Engineer: What surface does the binder cover on the oxoglutarate dehydrogenase inhibitor from Anaeromyxobacter?

Target: MLATFDLAGPAAAPSLVCSFASHLDAFGRVLRLSDGLTIGRADQADLPVDDRGASRLHARIARRQDGAWTITDLGSTNGTFVNGVRVRSAVLRDGDEIRVGAVTAFRFSARGDLRRTALAA

Starting binder: SLSDEEFESLFRPYYKAYERMKGVGLPEEEIAELFEEQMRRQGMSPKEVAAIIERIRRRVAEEAA

Predicted starting complex, target first:
Amino acid sequence: MLATFDLAGPAAAPSLVCSFASHLDAFGRVLRLSDGLTIGRADQADLPVDDRGASRLHARIARRQDGAWTITDLGSTNGTFVNGVRVRSAVLRDGDEIRVGAVTAFRFSARGDLRRTALAA
Amino acid sequence: SLSDEEFESLFRPYYKAYERMKGVGLPEEEIAELFEEQMRRQGMSPKEVAAIIERIRRRVAEEAA
């Protein structure tokens, strides 16, 4: 029997790590990325943010056809910032800091990419 | 300085954050920088921050053994 399963697909996706939050329960939370992931205060956002400076639907993460990951501001009141710079859209790279809201920040991590660990050996 | 009881109440959320950050491949020095910023903005002095981070590191090493 030949059953092919893509067991490596989800493990290869990068993550957002909550790198700062006013509520300690949120600090260090991790969300593995998928195309179209939304960030915001709304309950239906894929990455909820408990920060009064964040819009209900604040930003969206997308994967381009070339494999790059982007963040796009969805018309937020206070803006989306990457490495301290306000952006409408930006390509994300390992280690980038994203701020949404007054203080809430996330670190973009591609270090969970299976190739990085195997190649370092 | 923090009592043992005060430290234990702070330790659990930071230990959870540490495990998650390690799990996605953040290096130790980057994790330390994030812990320092989080603690500083919550009002801890630089000396208190350094002491707490060192105690967390020690406790993590003990639990890994």
């Amino acid at each position: 029997m030949l059953a092919t399963f893509d067991l490596a697909g989800p493990a290869a996706a990068p993550s957002l790590v909550c790198s700062f939050a006013s509520h300690l329960d949120a600090f260090g939370r991790v969300l593995r990325l998928s195309d179209g992931l939304t960030i915001g205060r709304a309950d239906q956002a894929d990455l909820p943010v408990d920060d009064r400076g964040a819009s209900r639907l604040h930003a969206r993460i997308a994967r381009r056809q070339d494999g790059a990951w982007t963040i796009t501001d969805l018309g937020s009141t206070n803006g989306t910032f990457v490495n301290g710079v306000r952006v409408r859209s930006a390509v994300l790279r390992d280690g980038d800091e994203i701020r949404v809201g007054a203080v809430t920040a996330f670190r973009f991590s591609a270090r969970g990419d299976l190739r990085r660990t195997a190649l370092a050996a | 300085s923090l009592s043992d009881e005060e430290f234990e109440s702070l330790f659990r959320p930071y230990y959870k954050a540490y495990e998650r950050m390690k799990g996605v491949g953040l290096p130790e020095e980057e994790i330390a920088e994030l812990f320092e910023e989080q603690m500083r903005r919550q009002g801890m002095s630089p000396k208190e921050v350094a002491a707490i981070i060192e105690r967390i590191r020690r406790r993590v090493a003990e639990e890994a053994a």

Analyst: Two binder helices lie across a largely hydrophobic patch, formed by the target's strand residues V17, F20 and V30 together with nearby L24 and F27. The target's R107 and R111 sit at its edge. All structures and effects on binding here are computed, not measured.

Engineer: What comes of M to E at position 21 with P to A at position 27?

Analyst: Predicted binding is far weaker, and no reliable pose emerges. In the starting binder, M21 rests on the target's V17 and F27, and loop residue P27 on its R111. Burying a charge against hydrophobic side chains is plausibly costly, but the mutations cannot be judged separately.

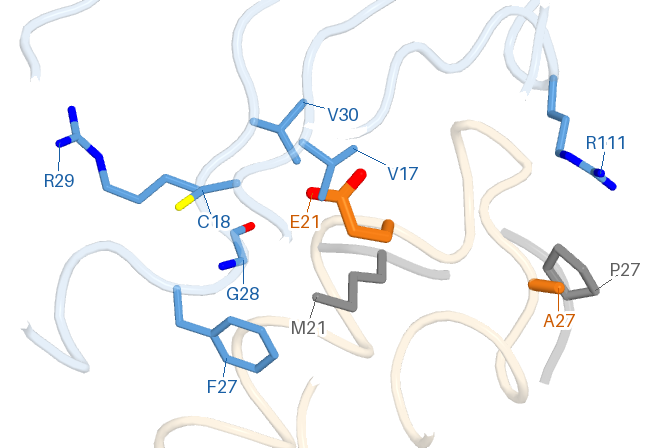
M21E and P27A overlaid on the earlier pose near target V17, F27 and R111, with old side chains gray, new ones orange and target residues blue. Only one of the repeated predictions is pictured each time, with dashes for its possible hydrogen bonds; the discussion ignores those that don't recur across predictions.

Engineer: And V to H at position 24, in the first helix?

Analyst: Computed binding stays about level. Histidine keeps valine's contacts with the target's V17 and V30, reaches its S15 and hydrogen-bonds to its S109, but the backbone bond to target G112 goes. Gains and losses may cancel, and the start remains the running best.

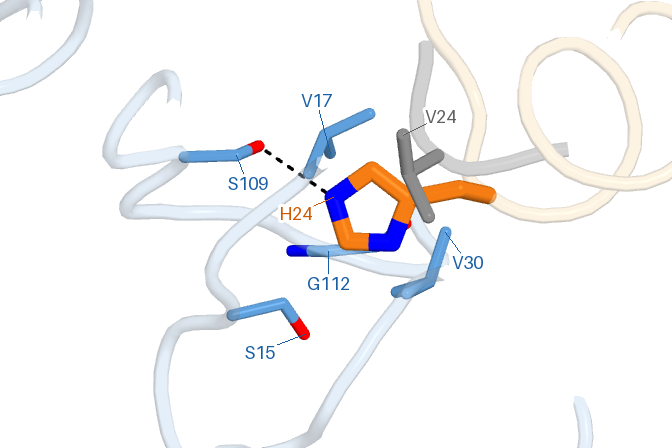
V24H beside target S15, V17, V30, S109 and G112.

Engineer: What about Q to V at position 38, in the second helix?

Analyst: This candidate is a poorer predicted binder. Valine still touches the target's F20 and F27, but loses its L24 and the hydrogen bond to its A21 backbone. Glutamine's reach and polar tip probably matter here.

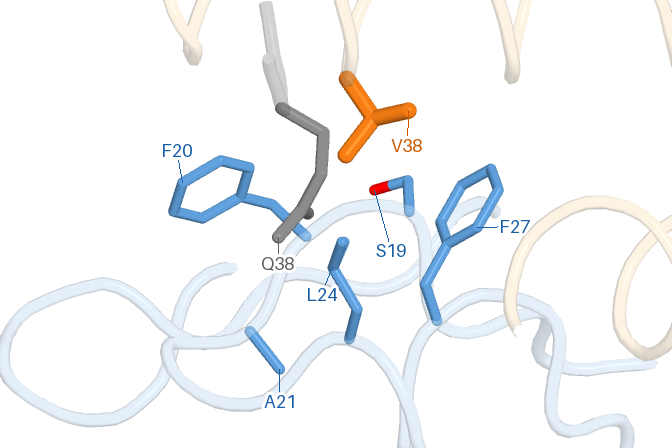
Q38V near target F20, A21, L24 and F27.

Engineer: How does F to Y at position 35 fare?

Analyst: Computed binding goes down. Either ring sits against the target's F27 from the second helix. The added hydroxyl may suit that nonpolar spot poorly, though contacts also shift elsewhere, including loss of the backbone bond from binder V24 to target S109.

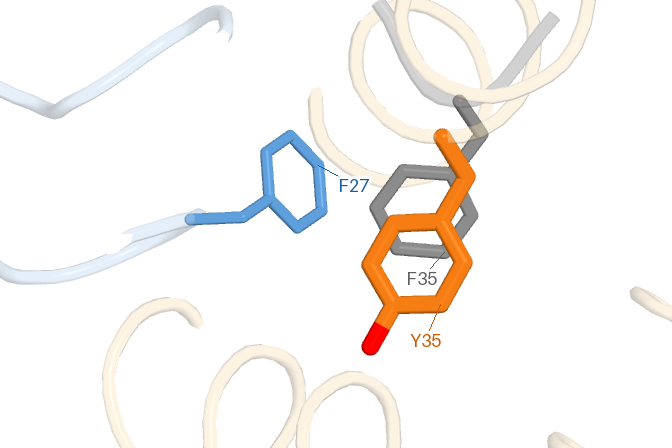
F35Y next to target F27.

Engineer: Does E to Y at position 37 change anything?

Analyst: By the score, it is about equal to the running best. Glutamate only grazes the target's F20, whereas tyrosine lies against it. The extra contact brings no evident gain, so it is not kept.

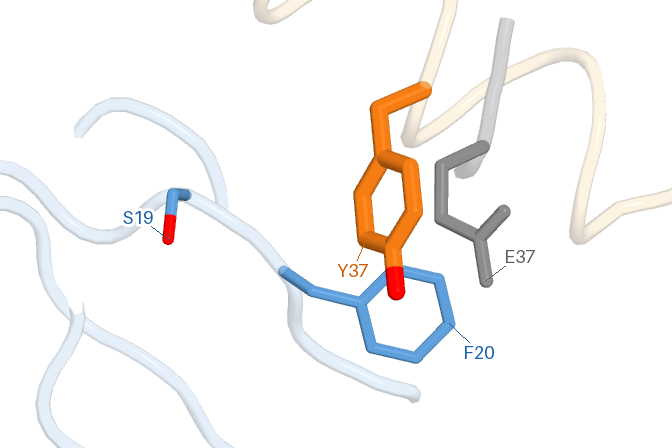
E37Y near target S19 and F20.

Engineer: Suppose we take V to A at position 24?

Analyst: Predicted binding is essentially unchanged. Alanine retains the target's V30 but loses its V17 and the backbone bonds to its S109 and G112. Binder L26 now touches target V17, perhaps compensating. Valine stays.

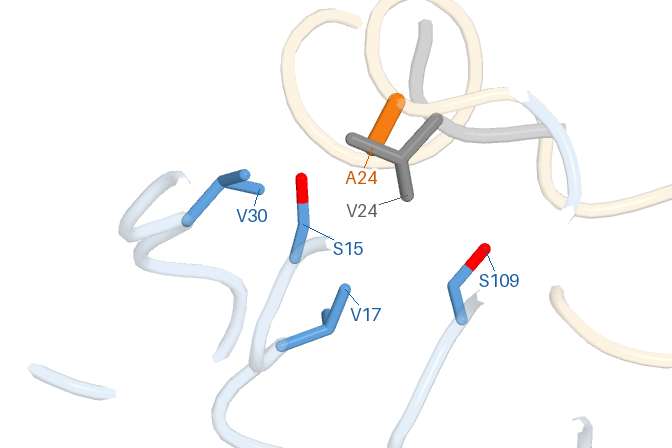
A close-up of V24A with target V17, V30 and S109.

Engineer: What happens with V to Q at position 24 plus L to W at position 34?

Analyst: The model makes this candidate much less likely to bind and finds no dependable pose. Binder L34 had fitted against the target's S19 and F27, where tryptophan may be too bulky. Position 24 tolerates other changes, which points toward the tryptophan without isolating it.

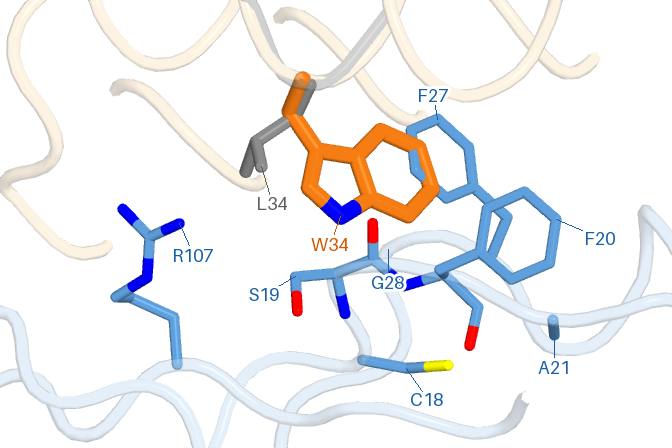
L34W overlaid on the earlier pose, near target S19, F20 and F27.

Engineer: And Y to N at position 14?

Analyst: Predicted binding is weaker. From the first helix, tyrosine covers the target's L24 and F27, while asparagine hardly reaches the leucine. A short polar side chain likely leaves that hydrophobic surface uncovered.

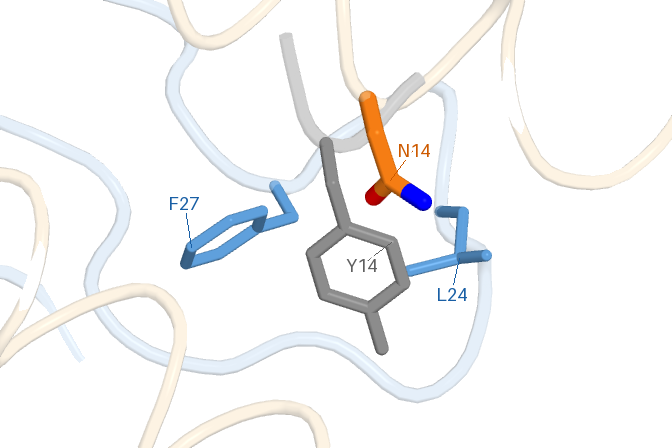
Y14N facing target L24 and F27.

Engineer: What does F to P at position 35 do?

Analyst: Computed binding falls sharply, with no trustworthy pose. Phenylalanine had leaned on the target's F27. Proline lacks the backbone NH a helix needs, so it may distort the second helix.

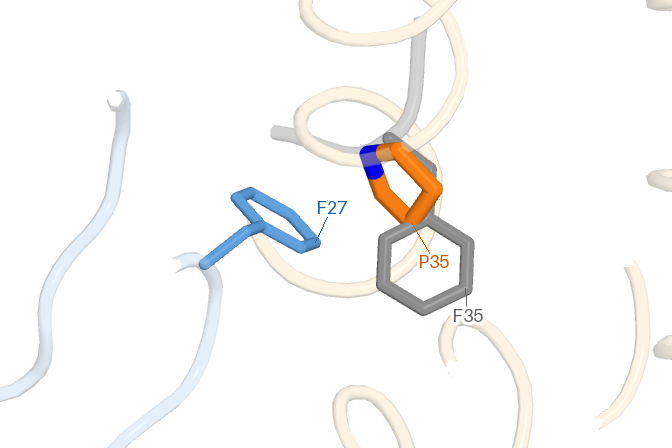
F35P close to target F27.

Engineer: How about E to K at position 30?

Analyst: It is inferior by the score. This second-helix glutamate forms salt bridges with the target's R107 and R111. Lysine instead places positive charge near that R107, presumably turning attraction into repulsion.

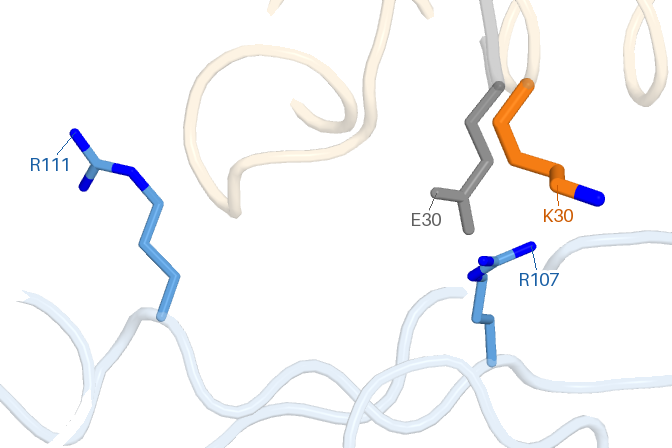
E30K alongside target R107 and R111.

Engineer: What follows from R to Y at position 41?

Analyst: Predicted binding is stronger, and this candidate becomes the running best. Arginine touches the target's F20 from the second helix. Tyrosine does too and adds the target's S22, so a flat, uncharged ring seems to fit this surface better.

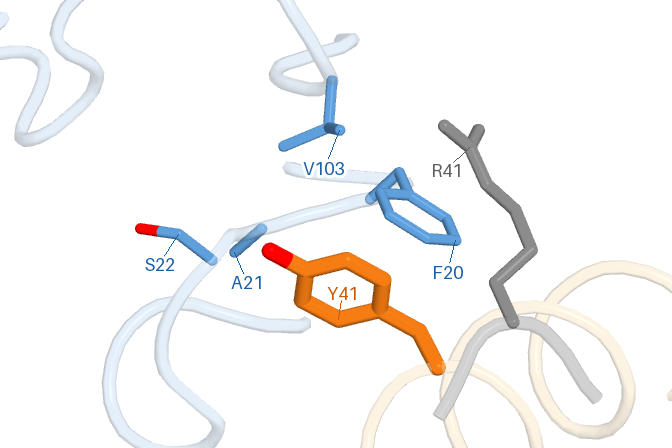
R41Y among target F20, S22 and V103.

Engineer: On that background, what of R to N at position 20 with E to D at position 37?

Analyst: Computed binding goes up, and both mutations carry forward. In the first helix, arginine had rested on the target's G28 and V30. Asparagine keeps the valine contact and hydrogen-bonds to the glycine's backbone. Aspartate, like glutamate, touches target F20. The new bond may help, but neither mutation can take the credit alone.

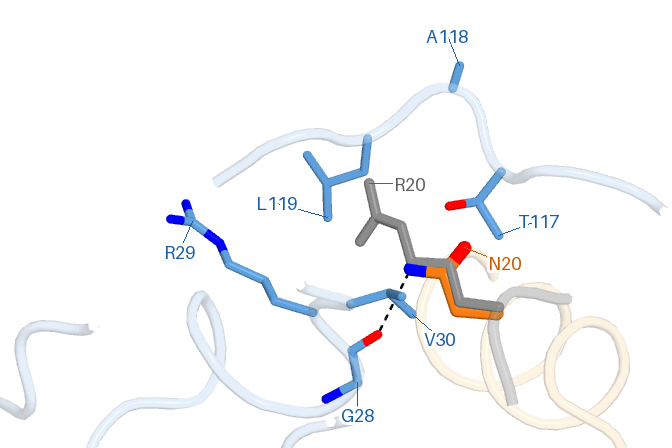
R20N near target G28, R29 and V30.

Engineer: And F to I at position 35?

Analyst: This is a better predicted binder and the new running best. Isoleucine keeps the contact with the target's F27, and a backbone hydrogen bond appears between binder G23 and target L114. A more compact hydrophobic side chain may let the helices settle differently.

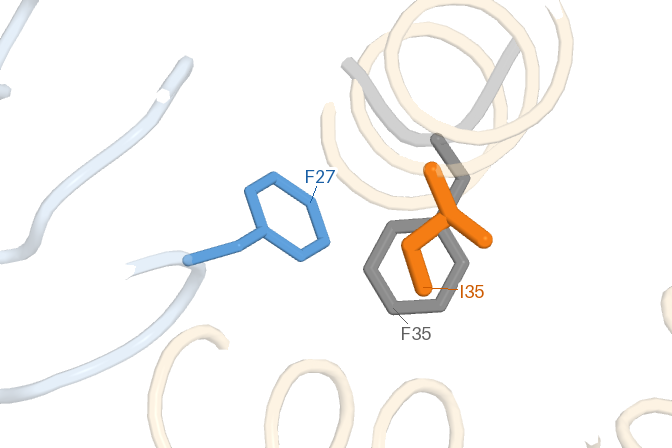
F35I against target F27.

Engineer: What about M to F at position 21 together with V to H at position 24?

Analyst: Predicted binding hardly moves, so neither is kept. Methionine touches the target's F27, while phenylalanine also reaches its V17, C18, S19 and G28. Histidine adds the target's G112 and D113 to valine's contacts. Broader contact does not by itself improve the prediction.

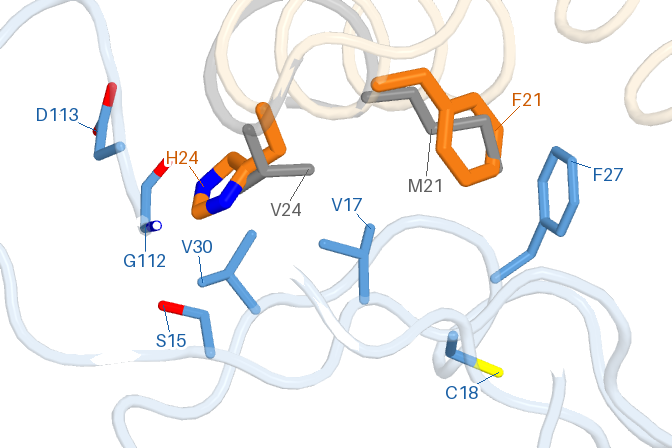
M21F and V24H near target V17, C18, F27, V30, G112 and D113.

Engineer: How does P to A at position 13 turn out?

Analyst: By the model it is more likely to bind, and it becomes the running best. Both residues touch the target's L24. Alanine may make the first helix more regular, and hydrogen bonds appear elsewhere, from binder E19's backbone to target R115 and from binder Q42 to target S22's backbone.

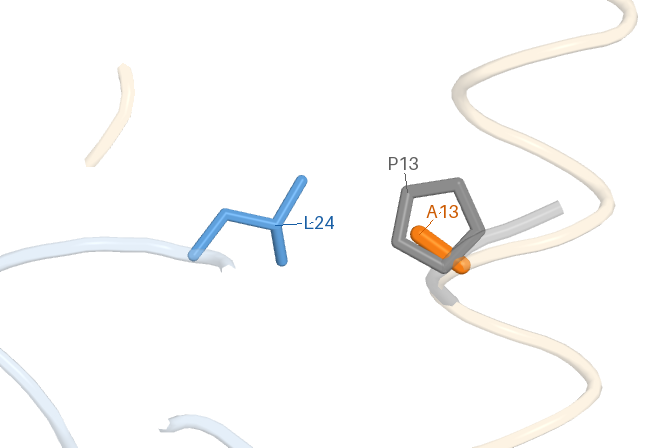
P13A beside target L24.

Engineer: What if we make Y to R at position 41?

Analyst: Computed binding drops steeply. Tyrosine by now spans the target's F20, S22 and V103, and arginine retains only the phenylalanine. This reversal supports the ring's importance, so tyrosine stays.

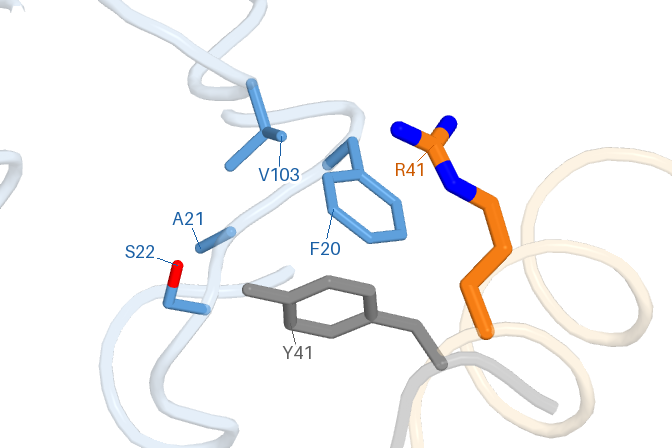
Y41R near target F20, S22 and V103.

Engineer: And I to V at position 35?

Analyst: The candidate is about as good a predicted binder. Valine still meets the target's F27, although binder E19 loses its backbone bond to target R115. Either branched side chain seems adequate, and isoleucine remains.

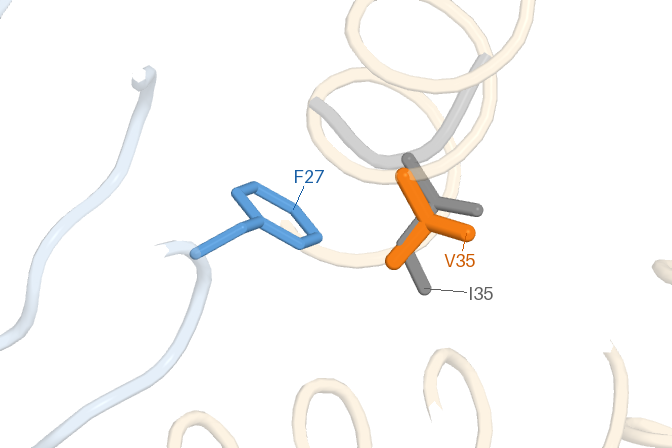
I35V next to target F27.

Engineer: Which design is best overall?

Analyst: The one combining P13A, R20N, F35I, E37D and R41Y. Its predicted binding is far stronger than the start's, and its interface is modelled with confidence.

Final binder: SLSDEEFESLFRAYYKAYENMKGVGLPEEEIAELIEDQMRYQGMSPKEVAAIIERIRRRVAEEAA

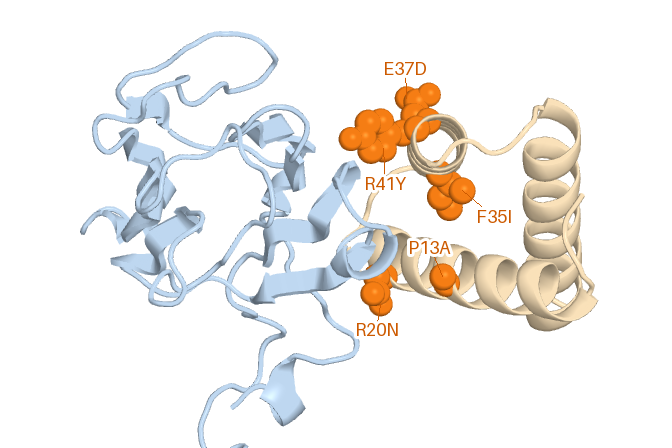
The final complex, with the target pale blue, the binder pale orange and side chains that differ from the start as orange spheres.

Engineer: So what does this target want from a binder?

Analyst: The predictions favor hydrophobic cover for the target's L24 and F27, with a large ring at binder position 14 and a compact, branched side chain at 35. The binder's A17 and M21 also lie on that phenylalanine, and alanine is preferred to proline at binder position 13. Tyrosine at binder position 41 covers the target's F20, S22 and V103.

Around that core, they favor glutamine at binder position 38 to reach the target's A21 backbone, and an acid at 30 facing its R107. The binder's N20 and D37 are supported only as a pair, while its position 24 accepts small or larger side chains.

In the binder, they argue against proline or tyrosine at 35, lysine at 30, arginine at 41, asparagine at 14 and valine at 38. Charge at 21 and bulk at 34 are also suspect, though each appears only alongside another mutation.